Side-chain requirements of a minibinder against an Aquimarina XRE family transcriptional regulator

The surface covered by the binder on this target, an XRE family transcriptional regulator from Aquimarina, is mostly helical. It presents neighbouring phenylalanine and tyrosine rings among polar and basic side chains, with a loop isoleucine to one side. The binder, a 65-residue miniprotein, lays two helices across it. All structures here are predicted, and every binding outcome is computed from their interfaces rather than measured.

Target sequence: MGLPELAHAIRKELSVNEIKQAAKEFGLSHFYFTQKIKSIDTSRDDLLRAVECLLKVHNAKNDKIQELYTKFLKEYENKK

Starting binder: SIENMSPADRREAYGLQAQMAGLKPIIVRMEASGDTSARHERTTLALIDEHATKNDRLVELLRAA

The two are predicted to dock like this:
């Protein structure tokens, strides 16, 4: 599995708005970010940075889900 | 590379490039418009998806050559 395939796999787990956020962090519009990921001519450094932007958004989503779960457990234990 | 492709694959690749080149200015204008309506966003996404699909096929042809 190469960097383009990894970028695709991460993108499949994100909403459009989350992908737009990764694009904003990379410094491109949604269109140009998508083109950057999918172009055969994109440098390995640019692909790596694009994956990092996608991962950052993905990990923030997962951290928020974990935070909500922890809050739910604490609330549940307090009511016991 | 394109020069290593079969004539049929090369013809397909050039067609994809032309279609992508036609889509690009439309998408750029749509993103630059500042219109946040749901219809505008859906149309822009559909065009971006169409361009991306053609790009995926172009890359597939280039990697096979």
């Amino acid at each position: 599995m190469g960097l383009p395939e990894l970028a695709h796999a991460i993108r499949k787990e994100l909403s459009v708005n989350e992908i737009k956020q990764a694009a904003k962090e990379f410094g491109l519009s949604h269109f140009y970010f998508t083109q950057k990921i999918k172009s055969i001519d994109t440098s390995r450094d640019d692909l790596l940075r694009a994956v990092e932007c996608l991962l950052k958004v993905h990990n923030a989503k997962n951290d928020k889900i974990q935070e909500l779960y922890t809050k739910f457990l604490k609330e549940y234990e307090n009511k016991k | 590379s394109i020069e290593n492709m079969s004539p049929a694959d090369r013809r397909e690749a050039y067609g994809l490039q032309a279609q992508m080149a036609g889509l690009k200015p439309i998408i750029v204008r749509m993103e630059a418009s500042g219109d946040t309506s749901a219809r505008h966003e859906r149309t822009t996404l559909a065009l971006i998806d169409e361009h991306a699909t053609k790009n995926d096929r172009l890359v597939e042809l280039l990697r096979a050559a």

On the binder's first helix, Lys24, Ile27 and Val28 gather around target Phe31, while Glu31 hydrogen bonds to target Ser29 and the Phe31 backbone. On the second, Ile48 and His51 meet the same ring, Leu45 touches target Val16, Ala52 and Asp56 engage target Lys38, and Val59 and Leu62 rest against target Ile40. Each mutant is made from, and compared with, the best design so far, called the current lead. Swaps always refer to the binder.

1. If the starting binder is edited by p.Asn55Gln, it is predicted to bind the target more strongly. Asn55, on the second helix, only grazes target Gln35, Lys38 and Ser39. Gln55 hydrogen bonds to the Gln35 backbone and packs against Gln35 and Lys38. The extra methylene probably brings the amide within reach, outweighing the loss of packing between binder Val59 and target Ile40. This mutant becomes the current lead.

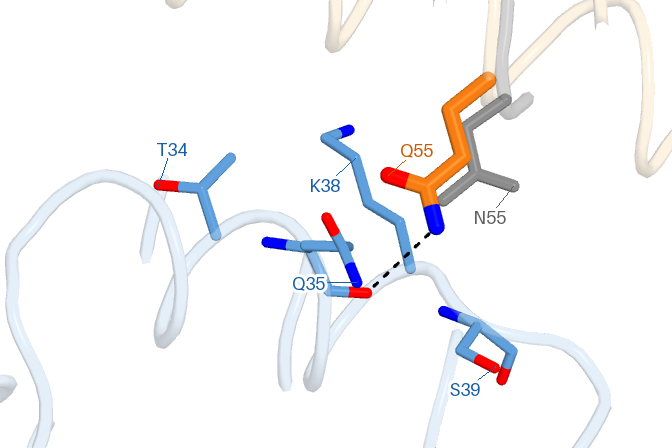
The p.Asn55Gln swap, with the old side chain in gray, the new one in orange, and target Thr34, Gln35, Lys38 and Ser39 in blue. Each close-up shows one of several predicted models, with close polar atoms joined by dashes; the text goes by what most predictions agree on, which may be fewer bonds.

2. Under p.Asp56Gly, predicted affinity moves sharply downward. Asp56 packs against target Lys38 and forms a salt bridge with it, whereas the mutant cannot be placed reliably on the target. Glycine removes the charge pair and tends to destabilise helices, and either effect could contribute.

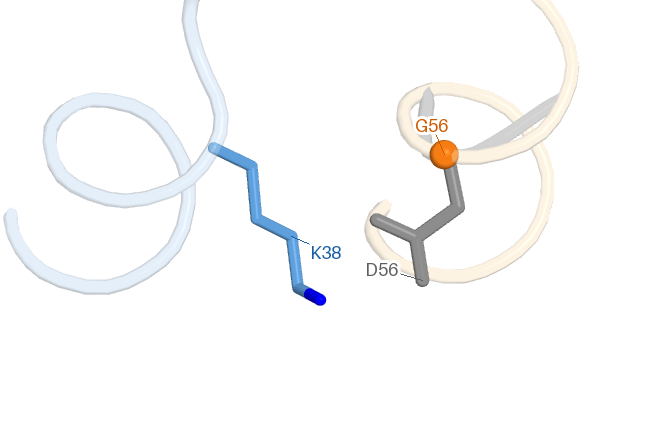
The p.Asp56Gly swap beside target Lys38, superimposed on the lead's pose.

3. The p.Ile48Met + p.His51Asp + p.Asp56Ser mutant is predicted to bind far worse. In the lead, Ile48 contacts target His30 and Phe31, His51 contacts target Phe31 and Gln35, and Asp56 pairs with target Lys38. No dependable complex emerges after the swaps. Losing the salt bridge may suffice, but altered packing around the ring cannot be excluded.

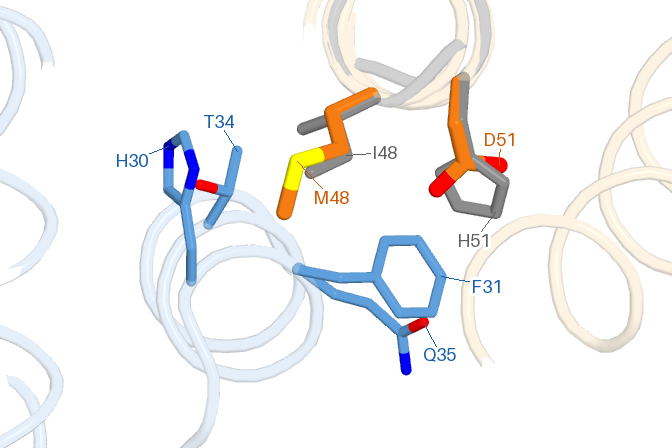
The p.Ile48Met and p.His51Asp swaps on the lead's pose, with target His30, Phe31, Thr34 and Gln35.

4. For p.Val28Ala + p.Glu31His + p.Ala52Glu, the prediction is a large affinity loss. Binder Val28 normally touches target Phe31 and Tyr32, Glu31 accepts hydrogen bonds beside them, and Ala52 lies against target Lys38. The mutant's binding mode is uncertain. Reduced nonpolar cover and removal of the hydrogen-bonding carboxylate are plausible causes, and a new acid near Lys38 does not rescue the combination.

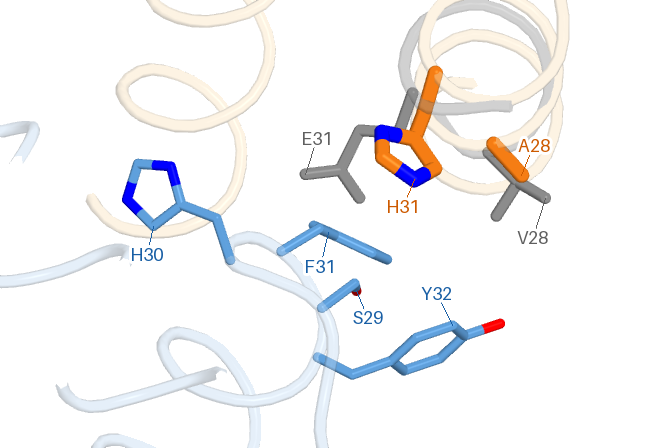
The p.Glu31His and p.Val28Ala swaps on the lead's pose, with target Ser29, His30, Phe31 and Tyr32.

5. In simulations of the complex, p.Lys24Glu + p.Ile27Ala + p.Arg63Phe is computed to bind much less favorably than the current lead. Lys24 and Ile27 both lie against target Phe31, with Lys24 also reaching Tyr32, while Arg63 only skims target Pro4, Glu5 and Ile40. Shortening Ile27 may uncover the ring, but the mutant has no trustworthy pose, and the charge reversal and added phenylalanine may share responsibility.

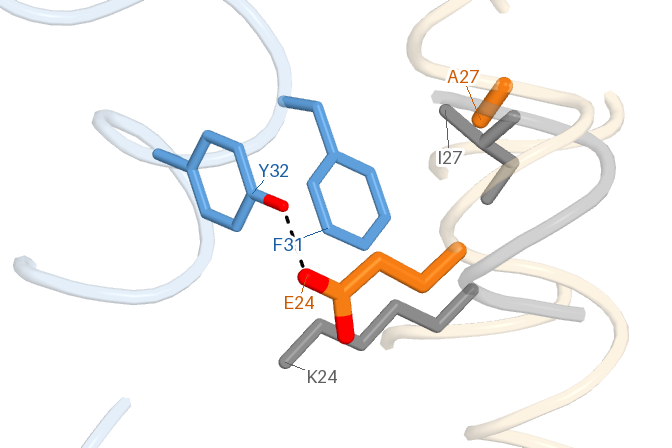
The p.Lys24Glu and p.Ile27Ala swaps beside target Phe31 and Tyr32.

6. If the lead is edited by p.Ile48Val + p.Ala52Tyr + p.Asp56Glu, it is expected to bind much less strongly. Ile48 sits against target His30 and Phe31, and Ala52 and Asp56 against target Lys38; their replacements cannot be located with confidence. Tyrosine may crowd the lysine, although the two conservative swaps also change side-chain reach and could disturb a close fit.

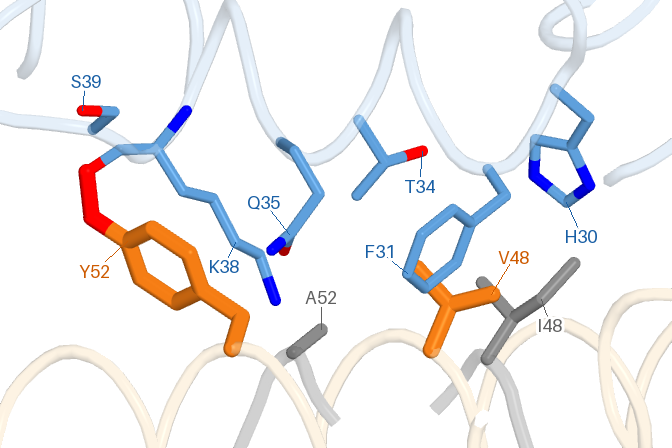
The p.Ile48Val and p.Ala52Tyr swaps with target His30, Phe31, Thr34, Gln35, Lys38 and Ser39.

7. Under p.Ile27Val + p.Glu31Tyr + p.Leu45Met, computed affinity falls steeply. The swaps affect Ile27 on target Phe31, the hydrogen bonds of binder Glu31, and Leu45 on target Val16, and leave no well-defined complex. A bulky phenol is unlikely to reproduce the carboxylate's geometry at target Ser29, though its effect is not isolated.

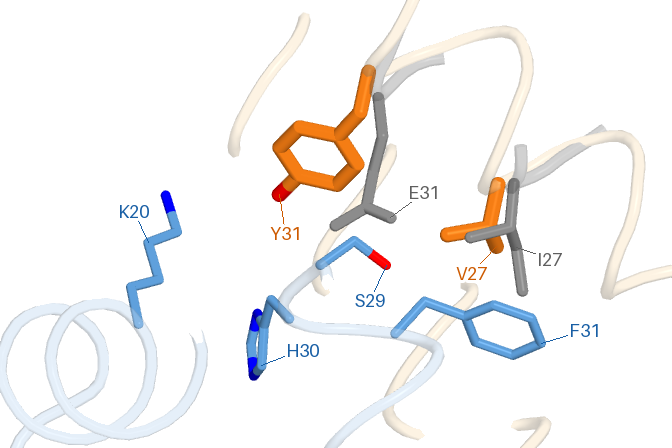
The p.Glu31Tyr and p.Ile27Val swaps on the lead's pose, with target Lys20, Ser29, His30 and Phe31.

8. The p.Ile27Trp mutant is modelled to bind far worse. Ile27 packs against target Phe31, and this swap alone leaves the binder without a convincing placement. Tryptophan is also hydrophobic, so the likely difficulty is fitting a large, rigid indole where a compact branched chain sat.

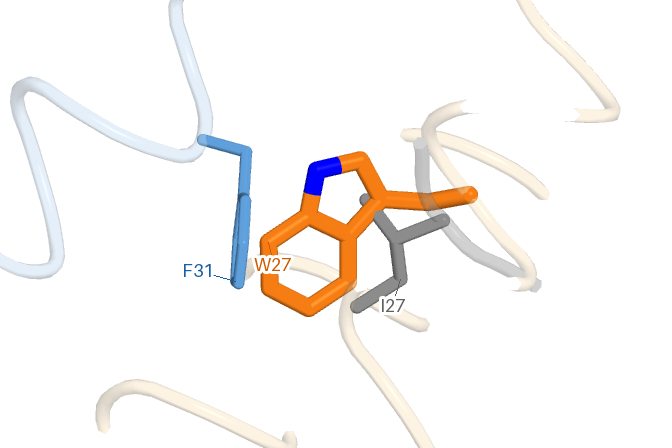
The p.Ile27Trp swap beside target Phe31, superimposed on the lead's pose.

9. With p.Lys24Arg + p.Ile27Thr + p.Ala52Val comes a large predicted loss of affinity. The original residues contact target Phe31 and Tyr32, Phe31 alone, and Lys38, respectively; the new contacts are unresolved. Threonine would bring a hydroxyl to a nonpolar contact, and both threonine and valine are relatively poor helix formers, so packing and helix stability may suffer together.

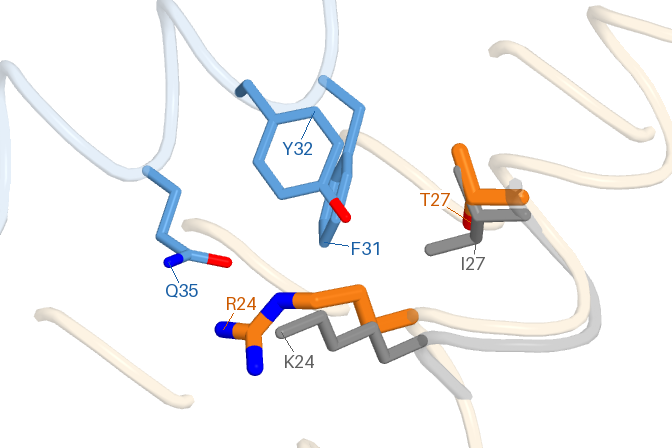
The p.Lys24Arg and p.Ile27Thr swaps on the lead's pose, with target Phe31, Tyr32 and Gln35.

10. In the modelled complex, p.Val28Tyr + p.Glu31Asn + p.His51Tyr binds far less favorably than the current lead. Each original residue touches target Phe31, and no reliable arrangement replaces theirs. The tyrosines may overfill the space around the ring, while the shorter, neutral asparagine may fail to reach target Ser29.

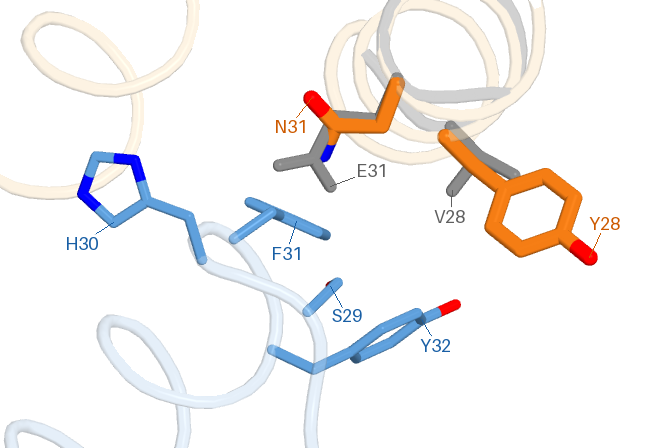
The p.Glu31Asn and p.Val28Tyr swaps on the lead's pose, with target Ser29, His30, Phe31 and Tyr32.

11. If the lead receives p.Glu31Ala + p.Leu45Gln + p.Ile48Arg, it is predicted to bind much less strongly. Alanine cannot make the side-chain hydrogen bonds of Glu31, glutamine replaces the leucine on target Val16, and arginine puts a charge where Ile48 meets target His30 and Phe31. The mutant has no credible pose, perhaps because polar and nonpolar anchors are removed at once.

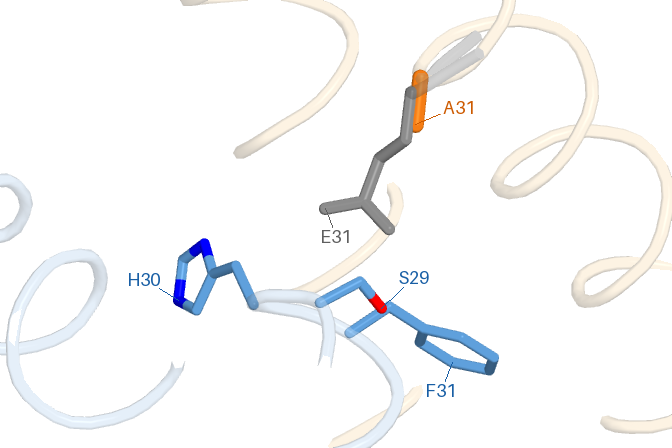
The p.Glu31Ala swap on the lead's pose, with target Ser29, His30 and Phe31.

12. Under p.Ser6Arg + p.Thr53Arg + p.Gln55Asn, expected affinity drops substantially. Neither Ser6, in a binder loop, nor Thr53 contacts the target consistently, whereas Gln55 bonds to the backbone of target Gln35. Restoring asparagine presumably forfeits that bond. Since the starting design forms an interface with Asn55 and this mutant has no dependable one, the arginines may also contribute, for reasons the contacts do not reveal.

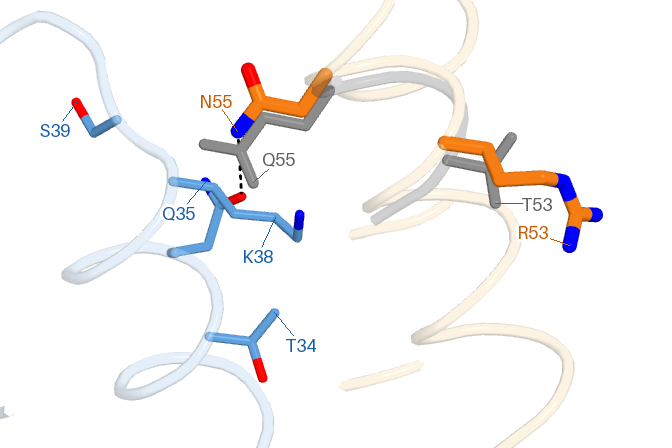
The p.Gln55Asn and p.Thr53Arg swaps with target Thr34, Gln35, Lys38 and Ser39.

13. The p.Leu45Ala + p.Gln55Tyr + p.Leu62Lys mutant is predicted to bind worse. Ala45 still touches target Val16. Tyr55 gives up target Gln35, packing against Lys38 and Ser39 and hydrogen bonding to the Ile40 backbone. Lys62 loses the leucine's contact with target Ile40, and packing also lapses between binder Val28 and target Phe31, and binder Asp56 and target Lys38. The new hydrogen bond apparently cannot offset these scattered losses.

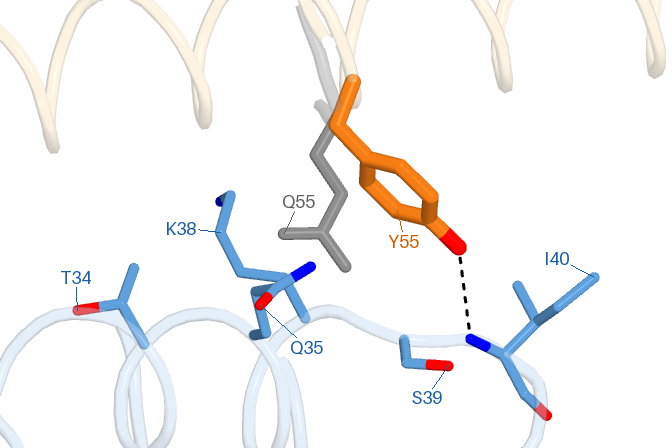
The p.Gln55Tyr swap with target Thr34, Gln35, Lys38, Ser39 and Ile40.

14. In simulations, p.Ala8Lys + p.Lys24Ala + p.Leu45Asn is predicted to bind more favorably than the current lead. Position 8 has no persistent target contact before or after. Ala24 keeps target Phe31 but loses Tyr32, and Asn45 exchanges packing on target Val16 for glancing approaches to Val16, Lys20 and His30. These contacts do not explain the predicted gain, but they suggest that neither Lys24 nor Leu45 is essential. All three swaps join Gln55 in the current lead.

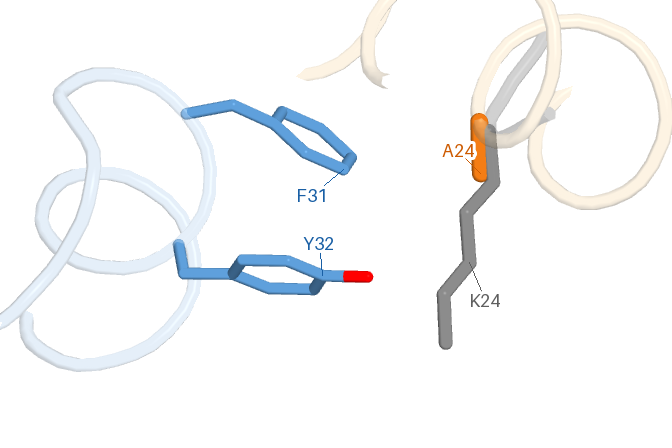
The p.Lys24Ala swap beside target Phe31 and Tyr32.

15. If this lead is edited by p.Glu31Ser + p.His51Phe + p.Gln55Tyr, it is expected to bind much less strongly. Binder Glu31 bonds to target Ser29 and the Phe31 backbone, His51 packs against target Phe31 and Gln35, and Gln55 bonds to the Gln35 backbone. The mutant's placement is uncertain. Serine may be too short, and the aromatic replacements may fit poorly around Gln35.

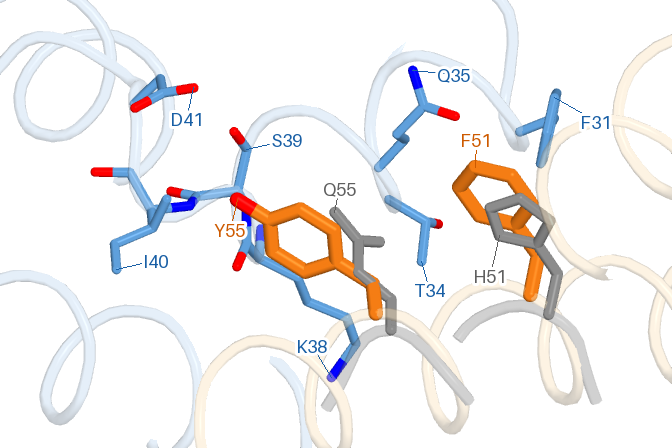
The p.Gln55Tyr and p.His51Phe swaps on the lead's pose, with target Phe31, Thr34, Gln35, Lys38, Ser39, Ile40 and Asp41.

16. Under p.Ser6Pro + p.Arg42Ala + p.Asp49Glu, predicted affinity moves upward. Positions 6 and 42 make no sustained target contact in either design. Asp49 only brushes target Arg11, whereas the longer Glu49 forms a salt bridge with it. Added reach is the most visible explanation, although indirect effects of the other swaps remain possible. All three are carried into the current lead.

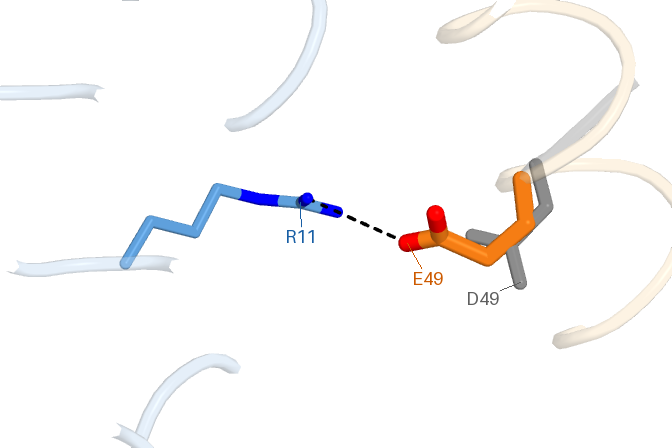
The p.Asp49Glu swap beside target Arg11.

17. The p.Val59Asp mutant is computed to bind far worse. Val59 has only marginal contact with target Lys38 and Ile40, yet its replacement leaves no reliable complex. Lost packing hardly accounts for so large an effect. A carboxylate may be costly to desolvate beside Ile40, despite the nearby lysine, or may perturb the binder's helix.

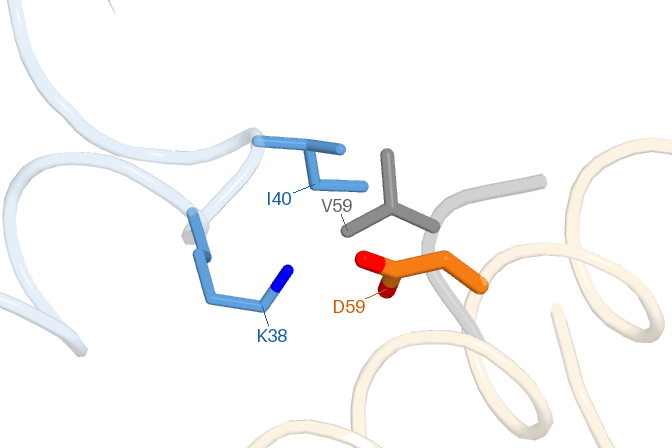
The p.Val59Asp swap beside target Lys38 and Ile40.

18. For p.Glu41Tyr + p.Ile48Glu + p.Glu49Met, the prediction is a large affinity loss. In the lead, Glu41 and Glu49 form salt bridges with target Lys20 and Arg11, respectively, and Ile48 packs against target His30, Phe31 and Thr34. The mutant cannot be positioned confidently, plausibly because it removes those charge pairs while placing an acid at a packing site.

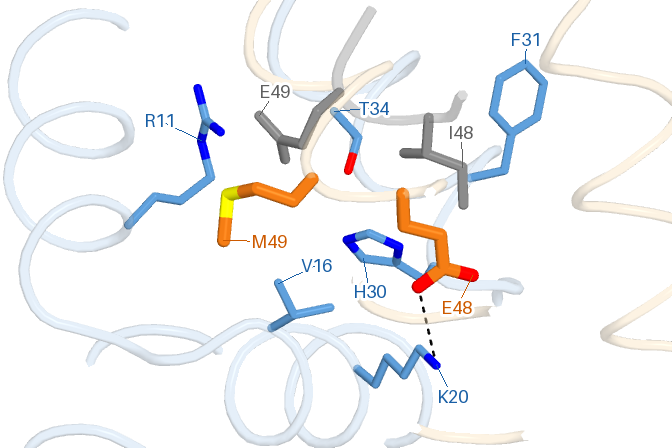
The p.Ile48Glu and p.Glu49Met swaps with target Arg11, Val16, Lys20, His30, Phe31 and Thr34.

The best design overall is mutant 16, which differs from the start by p.Ser6Pro + p.Ala8Lys + p.Lys24Ala + p.Arg42Ala + p.Leu45Asn + p.Asp49Glu + p.Asn55Gln. It is predicted to bind far better than the starting binder, and its interface is modelled with confidence.

Final binder: SIENMPPKDRREAYGLQAQMAGLAPIIVRMEASGDTSARHEATTNALIEEHATKQDRLVELLRAA

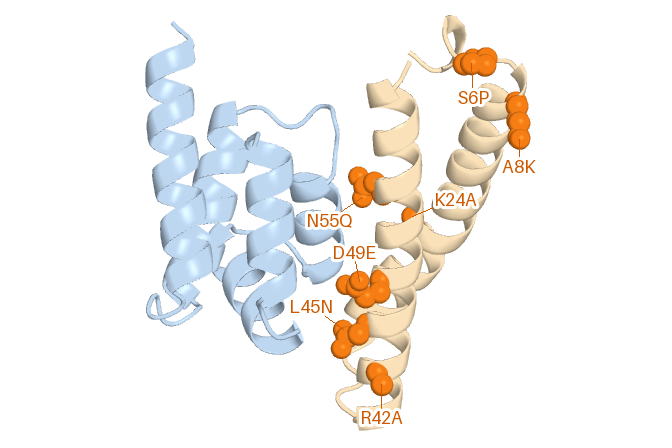
The final complex, with the target in pale blue, the binder in pale orange, and side chains that differ from the start as orange spheres.

Taken together, the predictions favor a close-fitting enclosure of target Phe31 by binder Ala24, Ile27, Val28, Ile48 and His51, with Val28 also meeting target Tyr32. Branched aliphatic side chains appear to suit positions 27, 28 and 48, while alanine suffices at 24. Further along, Ala52 offers a small surface to target Lys38, and Leu62 provides nonpolar cover for target Ile40.

Around this packing, the predictions favor polar side chains of suitable length: Glu31 for target Ser29, Gln55 for the backbone of target Gln35, and the acids Glu41, Glu49 and Asp56 for target Lys20, Arg11 and Lys38, respectively. Single swaps argue most directly against tryptophan at binder position 27, glycine at 56 and aspartate at 59. Replacing binder Val28, Glu31, Ile48, His51 or Ala52 is also disfavored in every combination tried, although none of those swaps is examined alone.